# Substitutions in a nanobody directed at a Burkholderiales HIT domain-containing protein

The starting design was a nanobody (VHH) modelled against a HIT domain-containing protein from Burkholderiales, with CDR2 lying on a helical surface and CDR3 beside an adjoining loop. All structures and binding effects described here were computed, and only experiments could confirm them.

Target sequence: MHTETPASCPLCQPQDETLIWHDEQFRVIAVDDPAYPGFTRVIWNAHAAEMTDLPPAARAHLMQAVWTVEQALRDTLQPHKINLASLGNMVPHLHWHLIPRWQDDLHFPDPVWAAPKHDPARHVIWHDSRLKAIRARLPECHAHIRSALALR

Starting nanobody: EVQLVESGGGLVQAGGSLRLSCAASGRTDSINAIGWFRQAPGKERTFVARIYMRDGITYYADSVKGRFTISRDNAKNTVYLQMNSLKPEDTAIYYCAAIDKRSGPFDYAYWGQGTQVTVSS

In silico complex, binder last:
């Protein structure tokens, strides 16, 4: 297994990101997942593999950004739950996933990487009406994230 | 229960200003956001502006951006709509409405009775 260098790391050399926020230390992107509207990543700009590789002040700064994004997602989308996960086995460059969850989404209560639920009524509701409603809110949600991060 | 009462409507000349108030009472700590809507004669009710109560962040319909400002009193029970550079097409009944923290997104659980704004040319 090779540790990625900055030149080979897809988060050091990003392609086609949908940027919500960018500053000197971190950025926030929208993840284009049709089944999970509002899926968001907070990405530390510098190449670091783990939270504990950062000085304590930088750890606190990154987590405050994560919580600011979480609160904005909760206020504007009102999901039943937010899943927070760092992970990073495939890309060992520090980033946090924020995934809004609804009780009728494809995997609830399981993680989004589990086998999807086989429930025809859930699939109809999730695809025909709920996803469209949430997607329509995303421009305001992203504007709210930008404003909340600017106020901190 | 939450009650909302609008005030401040009236007749004003084009180019003028009005300030609407939305006084909230009851279980006001359950309010996620307060918005303003308007309904012109024979038309559907449309969104004007929204303020989120946690952080004071605001959102506006494109038709009012730069002319209208939504704000809140630090006492946390009144929301204002400052309407500047008014046009005859702003003539409508203006309603305030509140999103409860427990309802779905953009699901306005509580509505005021409305206040008339008339802009003469």
């Amino acid at each position: 297994m090779h540790t990625e260098t900055p030149a080979s790391c897809p988060l050091c050399q990003p392609q086609d990101e949908t940027l919500i926020w960018h500053d000197e230390q971190f950025r926030v992107i929208a993840v284009d997942d049709p089944a999970y509207p509002g899926f968001t990543r907070v990405i530390w700009n510098a190449h670091a593999a783990e939270m504990t590789d950062l000085p304590p002040a930088a750890r606190a700064h990154l987590m405050q950004a994560v919580w600011t994004v979480e609160q904005a997602l909760r206020d504007t989308l009102q999901p039943h739950k937010i899943n927070l996960a760092s992970l990073g086995n495939m890309v060992p460059h520090l980033h946090w996933h924020l995934i809004p969850r609804w009780q009728d989404d494809l995997h609830f209560p399981d993680p989004v990487w589990a086998a999807p639920k086989h429930d025809p009524a859930r699939h109809v509701i999730w695809h025909d009406s709920r996803l469209k409603a949430i997607r329509a809110r995303l421009p305001e949600c992203h504007a709210h994230i930008r404003s909340a991060l600017a106020l901190r | 229960e939450v009650q909302l009462v609008e005030s401040g409507g009236g007749l004003v000349q084009a180019g003028g200003s009005l300030r609407l108030s939305c006084a909230a009472s009851g279980r006001t700590d359950s309010i996620n956001a307060i918005g303003w809507f308007r309904q012109a004669p024979g038309k559907e009710r449309t969104f004007v502006a929204r303020i989120y109560m946690r952080d004071g962040i605001t959102y506006y319909a494109d038709s009012v951006k730069g002319r209208f400002t939504i704000s809140r009193d630090n006492a946390k029970n009144t929301v204002y709509l400052q309407m500047n550079s008014l046009k005859p097409e702003d003539t409508a009944i203006y309603y305030c409405a509140a999103i409860d923290k427990r309802s779905g997104p953009f699901d306005y659980a509580y509505w005021g009775q409305g206040t008339q704004v008339t802009v003469s040319s």

Numbering is sequential along each chain and follows no antibody scheme. In CDR2, Arg50 and Arg54 formed salt bridges with target Glu140 and Asp75, respectively, while Tyr52, Ile57 and Tyr59 packed against the helices. Asn32 of CDR1 hydrogen-bonded to the backbone of target Asp75. The CDR3 backbone bonded to target Gln78 and Arg137, with binder Pro105 and Phe106 adding nonpolar contact.

## 1. p.Phe106Val

The p.Phe106Val substitution was predicted to impair binding, so the starting design remained the running best. The phenylalanine had rested on target Arg137 and Glu140, whereas the smaller valine met target Ala133. Binder Pro105 also exchanged its packing on target Gln78 and Arg137 for Ile134. In this background, the new contacts apparently did not compensate for the old.

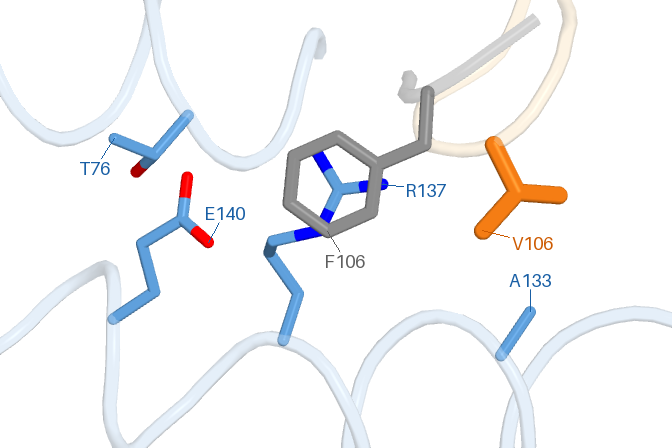
Close-up of p.Phe106Val, with the old side chain gray, the new one orange, and target Thr76, Ala133, Arg137 and Glu140 blue. In every panel, a dashed line is a polar contact in that particular model; some don't hold up in repeat predictions, and the text doesn't count them.

## 2. p.Gly104Asn

With p.Gly104Asn, the nanobody was predicted to bind far better, and this candidate became the running best. Both glycine and asparagine only grazed target Gln78, so direct contacts at this CDR3 position did not explain the gain. Nearby, binder Phe106 left target Glu140 and gained Ala133 and Ile134, suggesting that the loop had settled differently.

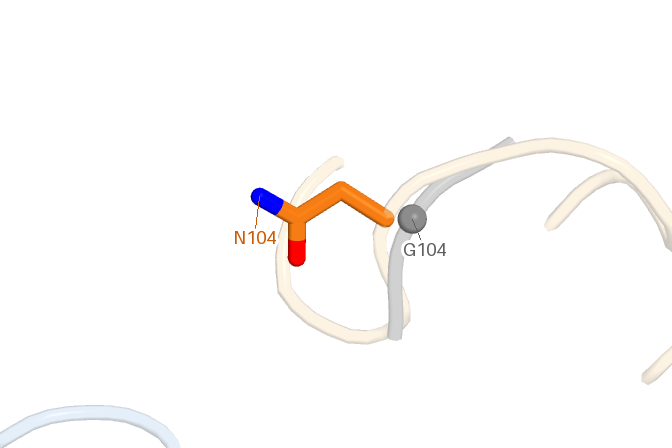
The p.Gly104Asn site, with no target residue near enough to be drawn.

## 3. p.Tyr52His

The p.Tyr52His substitution was expected to reduce affinity sharply and was discarded. The tyrosine had lain against target Asp75, Thr76, Glu140 and His144, hydrogen-bonding to Glu140. The variant could not be placed reliably, but the shorter, more polar histidine plausibly filled this space poorly.

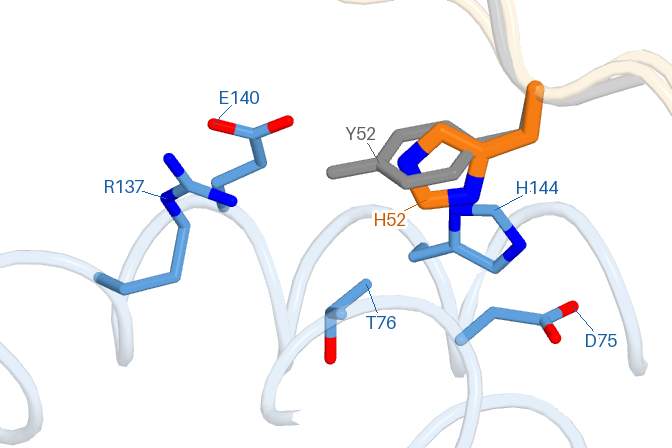
The p.Tyr52His variant overlaid on the earlier pose, beside target Asp75, Thr76, Glu140 and His144.

## 4. p.Asn32Phe/p.Arg54Glu/p.Arg102Val/p.Phe106Met

The p.Asn32Phe/p.Arg54Glu/p.Arg102Val/p.Phe106Met candidate was far inferior by the score and was dropped. No dependable complex emerged. Glutamate at binder position 54 would face target Asp75 with a like charge in place of a salt bridge. The hydrogen bond from binder Asn32 and the packing of Phe106 were also at stake, so no single substitution could be blamed.

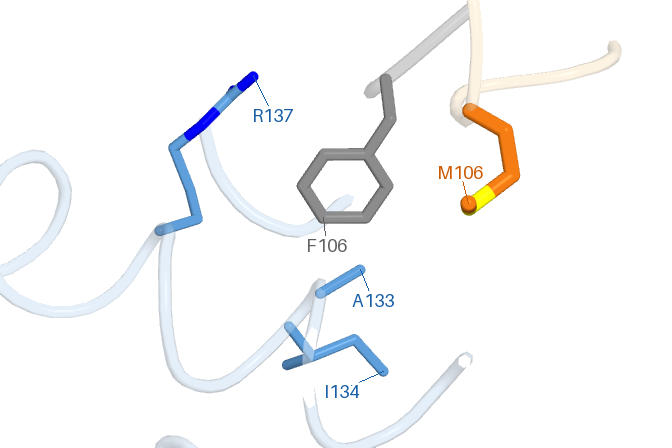
The p.Phe106Met substitution superposed on the earlier pose, with target Ala133, Ile134 and Arg137.

## 5. p.Tyr52Phe/p.Phe106Ala

Together, p.Tyr52Phe/p.Phe106Ala were predicted to diminish binding and were not kept. Binder Phe52 retained most of the ring's packing but, lacking a hydroxyl, lost the bond to target Glu140. Binder Ala106 touched target Arg137 but no longer Ala133 or Ile134. Either loss may have outweighed new hydrogen bonds between binder Tyr59 and target His144.

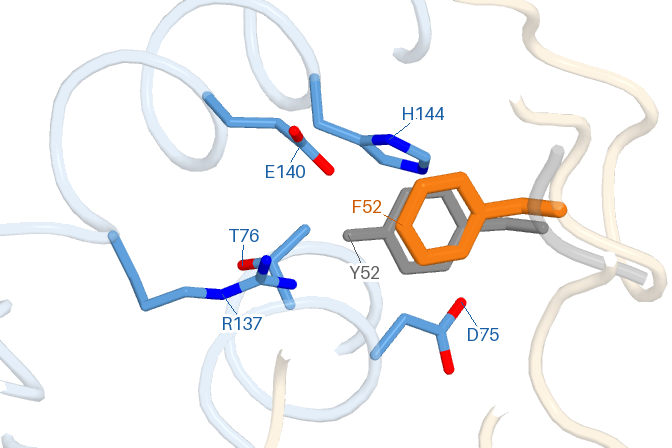
The p.Tyr52Phe substitution among target Asp75, Thr76, Arg137, Glu140 and His144.

## 6. p.Lys101Tyr

The p.Lys101Tyr candidate was predicted to bind worse than the running best and was set aside. This CDR3 position traded a backbone hydrogen bond with target Gln78 for a bond to target Asp75, and binder Tyr59 again engaged target His144. These contacts did not clearly account for the decline.

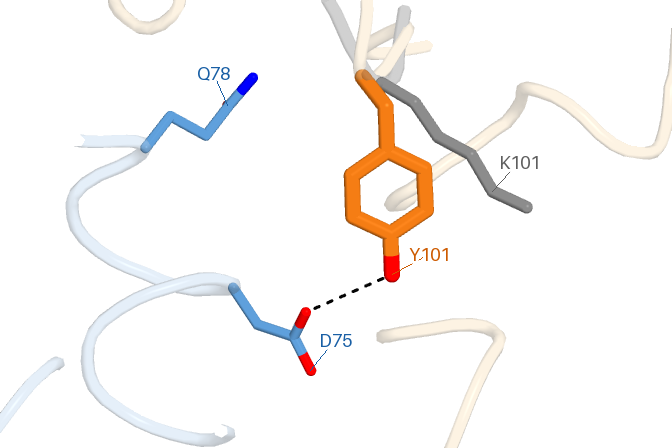
The p.Lys101Tyr substitution beside target Asp75 and Gln78.

## 7. p.Tyr52Asp/p.Ile57Tyr/p.Ile99Arg/p.Arg102Lys

Combining p.Tyr52Asp/p.Ile57Tyr/p.Ile99Arg/p.Arg102Lys was predicted to impair binding severely, and the running best stood. The candidate's placement was uncertain. Binder Asp52 would put a carboxylate near target Asp75 and Glu140, and Tyr57 might crowd the helix around target His144. Binder Ile99 and Arg102 had only brushed the target, making the CDR2 changes the likelier, though unproven, causes.

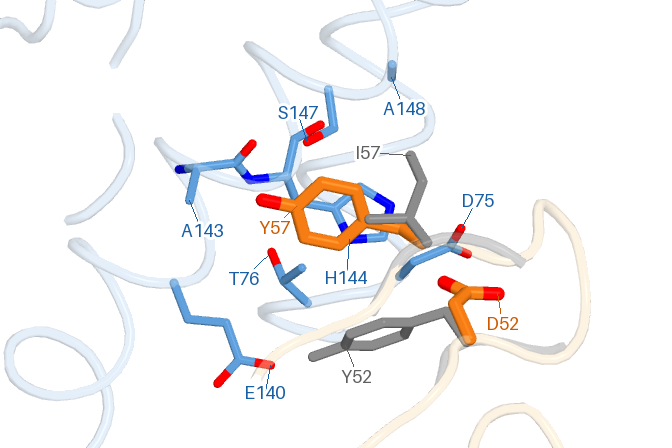
The p.Ile57Tyr and p.Tyr52Asp substitutions overlaid on the earlier pose, near target Asp75, Glu140, His144, Ser147 and Ala148.

## 8. p.Arg50Gln

On its own, p.Arg50Gln was expected to reduce affinity greatly, and it was rejected. The arginine had paired with target Glu140 despite lying near the positive target Arg137. The shorter, neutral glutamine gave no reliable binding mode, suggesting that the salt bridge was worth more than relief from that repulsion.

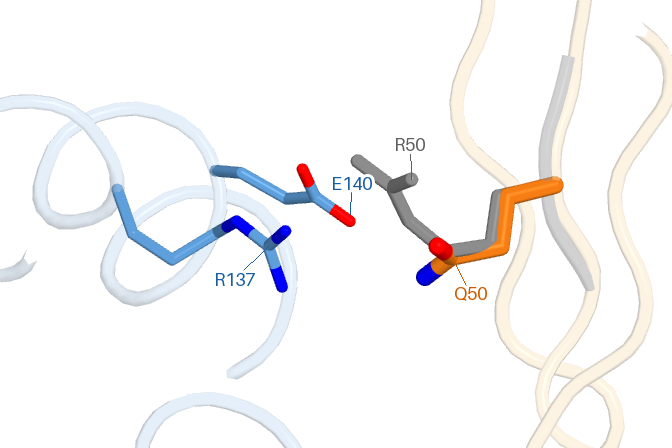
The p.Arg50Gln variant superposed on the earlier pose, with target Arg137 and Glu140.

## 9. p.Arg50Ile/p.Arg54Trp

The p.Arg50Ile/p.Arg54Trp candidate was predicted to bind much worse and was not retained. Its orientation on the target was unresolved. Neither hydrophobic side chain could replace the salt bridges to target Glu140 and Asp75, which probably explained the loss, although the share of binder position 54 was not isolated.

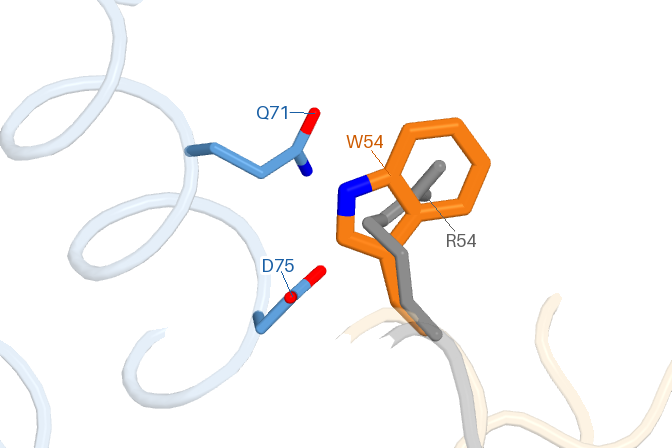
The p.Arg54Trp substitution laid onto the earlier pose, beside target Gln71 and Asp75.

## 10. p.Ile57Asn/p.Asp100Val/p.Lys101Met/p.Phe106Gln

By the score, p.Ile57Asn/p.Asp100Val/p.Lys101Met/p.Phe106Gln was markedly inferior, and it was discarded. No trustworthy pose was obtained. Polar amides would be expected to suit the nonpolar patches poorly, at target Ala148 and Leu151 for binder position 57 and at Ala133 and Ile134 for position 106. The other substitutions may have disturbed the CDR3 backbone bonds to target Gln78.

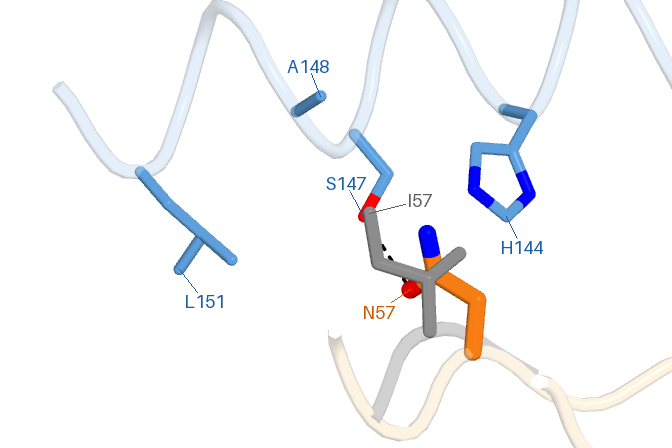
The p.Ile57Asn substitution with target His144, Ser147, Ala148 and Leu151.

## 11. p.Tyr52Leu

The p.Tyr52Leu substitution was predicted to diminish binding greatly and was dropped. The complex could not be modelled with confidence. Leucine offered neither a flat ring nor a donor for target Glu140, so hydrophobicity alone appeared insufficient here.

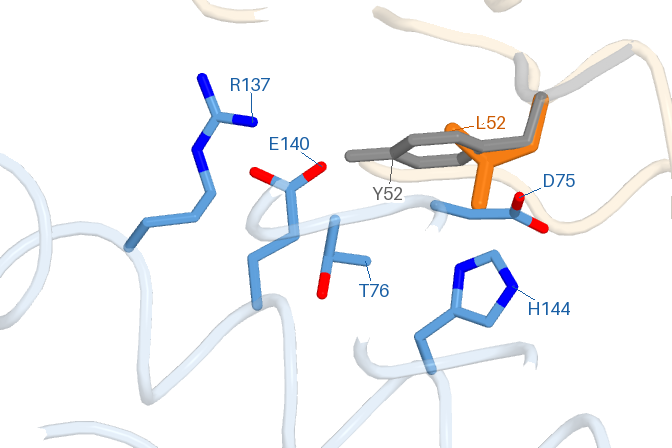
The p.Tyr52Leu variant overlaid on the earlier pose, among target Asp75, Thr76, Glu140 and His144.

## 12. p.Tyr52Arg/p.Asn104Asp

With p.Tyr52Arg/p.Asn104Asp, predicted binding was far worse, leaving the running best unchanged. No convincing pose was found. Arginine might have complemented target Asp75 and Glu140, but it lacked the tyrosine's rigid ring. Its effect could not be separated from that of the new charge at binder position 104.

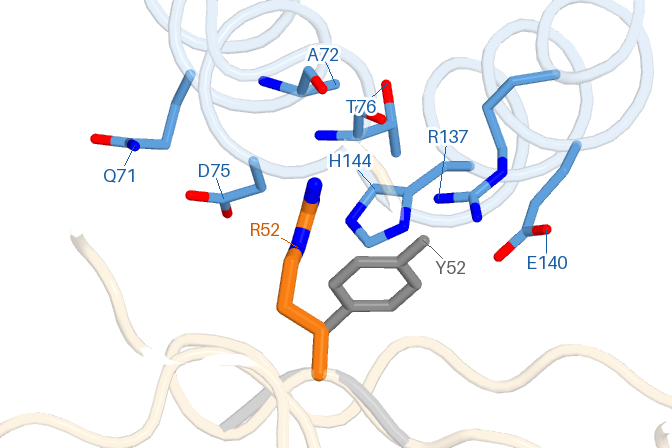
The p.Tyr52Arg substitution superposed on the earlier pose, near target Gln71, Asp75, Thr76, Glu140 and His144.

## 13. p.Asp100Gln/p.Phe106Val

The p.Asp100Gln/p.Phe106Val pair was predicted to improve binding and joined p.Gly104Asn in the running best. Binder Gln100 kept the backbone bond to target Gln78, Arg102 replaced Lys101 as another backbone partner of that residue, and binder Asn32 now packed against it. Binder Val106 touched only target Ala133. Because valine had been unfavorable in candidate 1, its acceptance probably depended on binder Gln100, Asn104 or both.

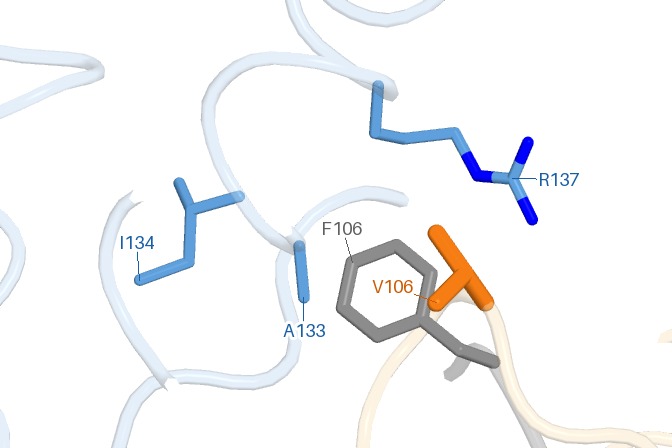
The p.Phe106Val substitution beside target Ala133, Ile134 and Arg137.

## 14. p.Pro105Ser

The p.Pro105Ser substitution left predicted binding essentially unchanged and was not adopted. The proline had packed against target Leu77 and bonded through its backbone to target Arg137, whereas the serine backbone bonded to target Gln78. The exchange appeared roughly even.

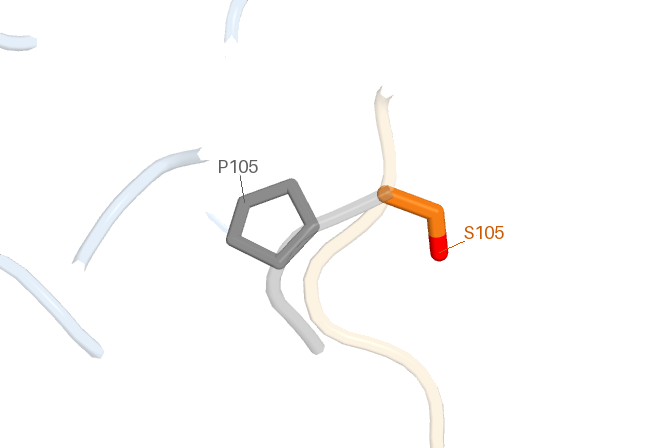
The p.Pro105Ser site, with the old binder laid onto the new pose and no target residue close enough to draw.

## 15. p.Asp55Leu/p.Asn104Gly/p.Pro105Ser/p.Ala109Asp

The p.Asp55Leu/p.Asn104Gly/p.Pro105Ser/p.Ala109Asp combination was expected to enhance affinity and became the running best. In CDR2, Leu55 gave up a hydrogen bond to target His144, but removed a negative charge near target Asp75 and packed against target Ala148. In CDR3, the restored Gly104 and Ser105 both made backbone bonds to target Gln78, perhaps helped by greater flexibility. Binder Val106 additionally reached target Leu77 and Arg137, while binder Asp109 made no consistent contact. The gain could not be assigned to any one substitution.

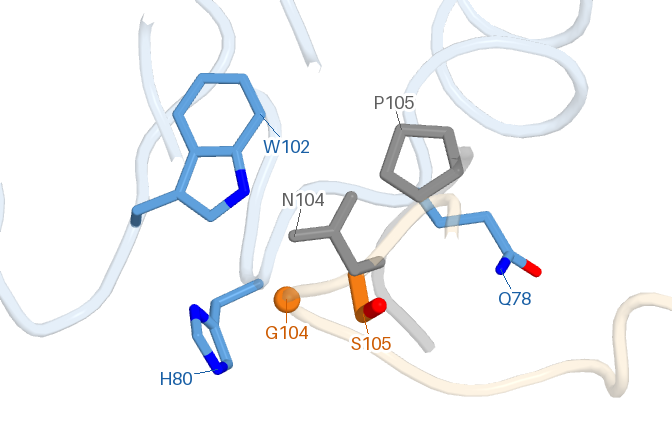
The p.Pro105Ser and p.Asn104Gly substitutions, with the old binder laid onto the new pose, near target Gln78, His80 and Trp102.

## 16. p.Gly104Arg

The p.Gly104Arg candidate was about level with the running best by the score and did not replace it. The arginine residue hydrogen-bonded to target Pro79, Trp102 and Arg130 and lay against His80, but the backbone pairing with target Gln78 disappeared. That loss, or the cost of ordering a long side chain, may have offset the added contacts.

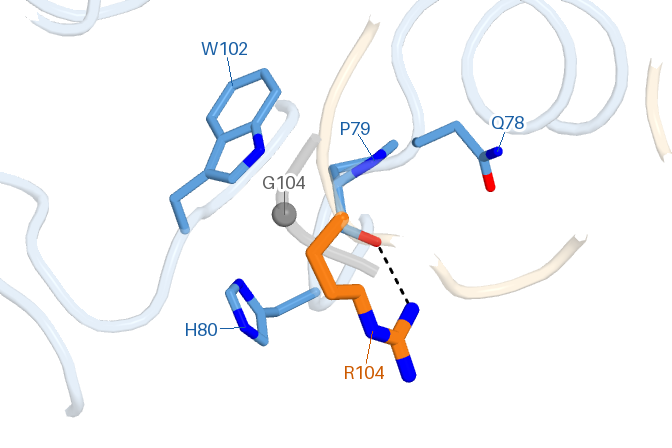
The p.Gly104Arg substitution with target Gln78, Pro79, His80 and Trp102.

## The final design and the target's preferences

Candidate 15 was the best overall, differing from the start by p.Asp55Leu/p.Asp100Gln/p.Pro105Ser/p.Phe106Val/p.Ala109Asp. It was predicted to bind far better than the starting design, and its interface was modelled with confidence.

Final nanobody: EVQLVESGGGLVQAGGSLRLSCAASGRTDSINAIGWFRQAPGKERTFVARIYMRLGITYYADSVKGRFTISRDNAKNTVYLQMNSLKPEDTAIYYCAAIQKRSGSVDYDYWGQGTQVTVSS

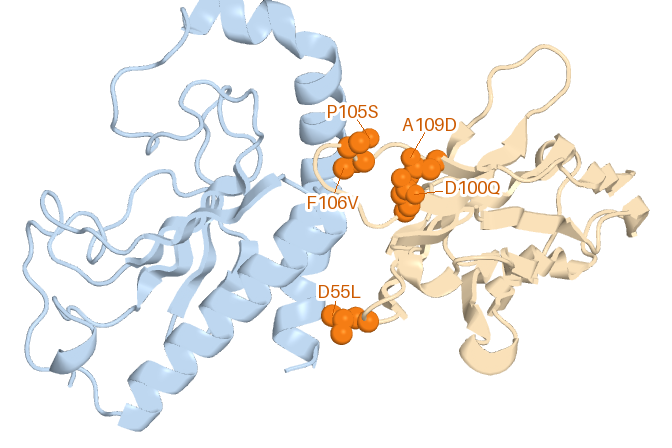
The final complex, with the target pale blue, the binder pale orange, and side chains that differ from the start as orange spheres.

The predictions favored a CDR2 that met the acidic helical surface with Arg50 opposite target Glu140, Arg54 opposite target Asp75, and Tyr52 supplying both a ring and a hydroxyl. Single substitutions supported binder Arg50 and Tyr52, whereas the evidence for Arg54 came only from combinations. Combinations likewise favored aliphatic side chains at binder positions 55 and 57, facing target Ala148 and Leu151.

In CDR3, the predictions favored a backbone able to hydrogen-bond with target Gln78 and a hydrophobic residue at binder position 106. The preferred side chains at binder positions 104 and 106 appeared to depend on the surrounding sequence. The changes to avoid were replacing binder Tyr52, removing the CDR2 positive charges and, less certainly, placing acids near target Asp75 or Glu140 or polar groups on the nonpolar patches.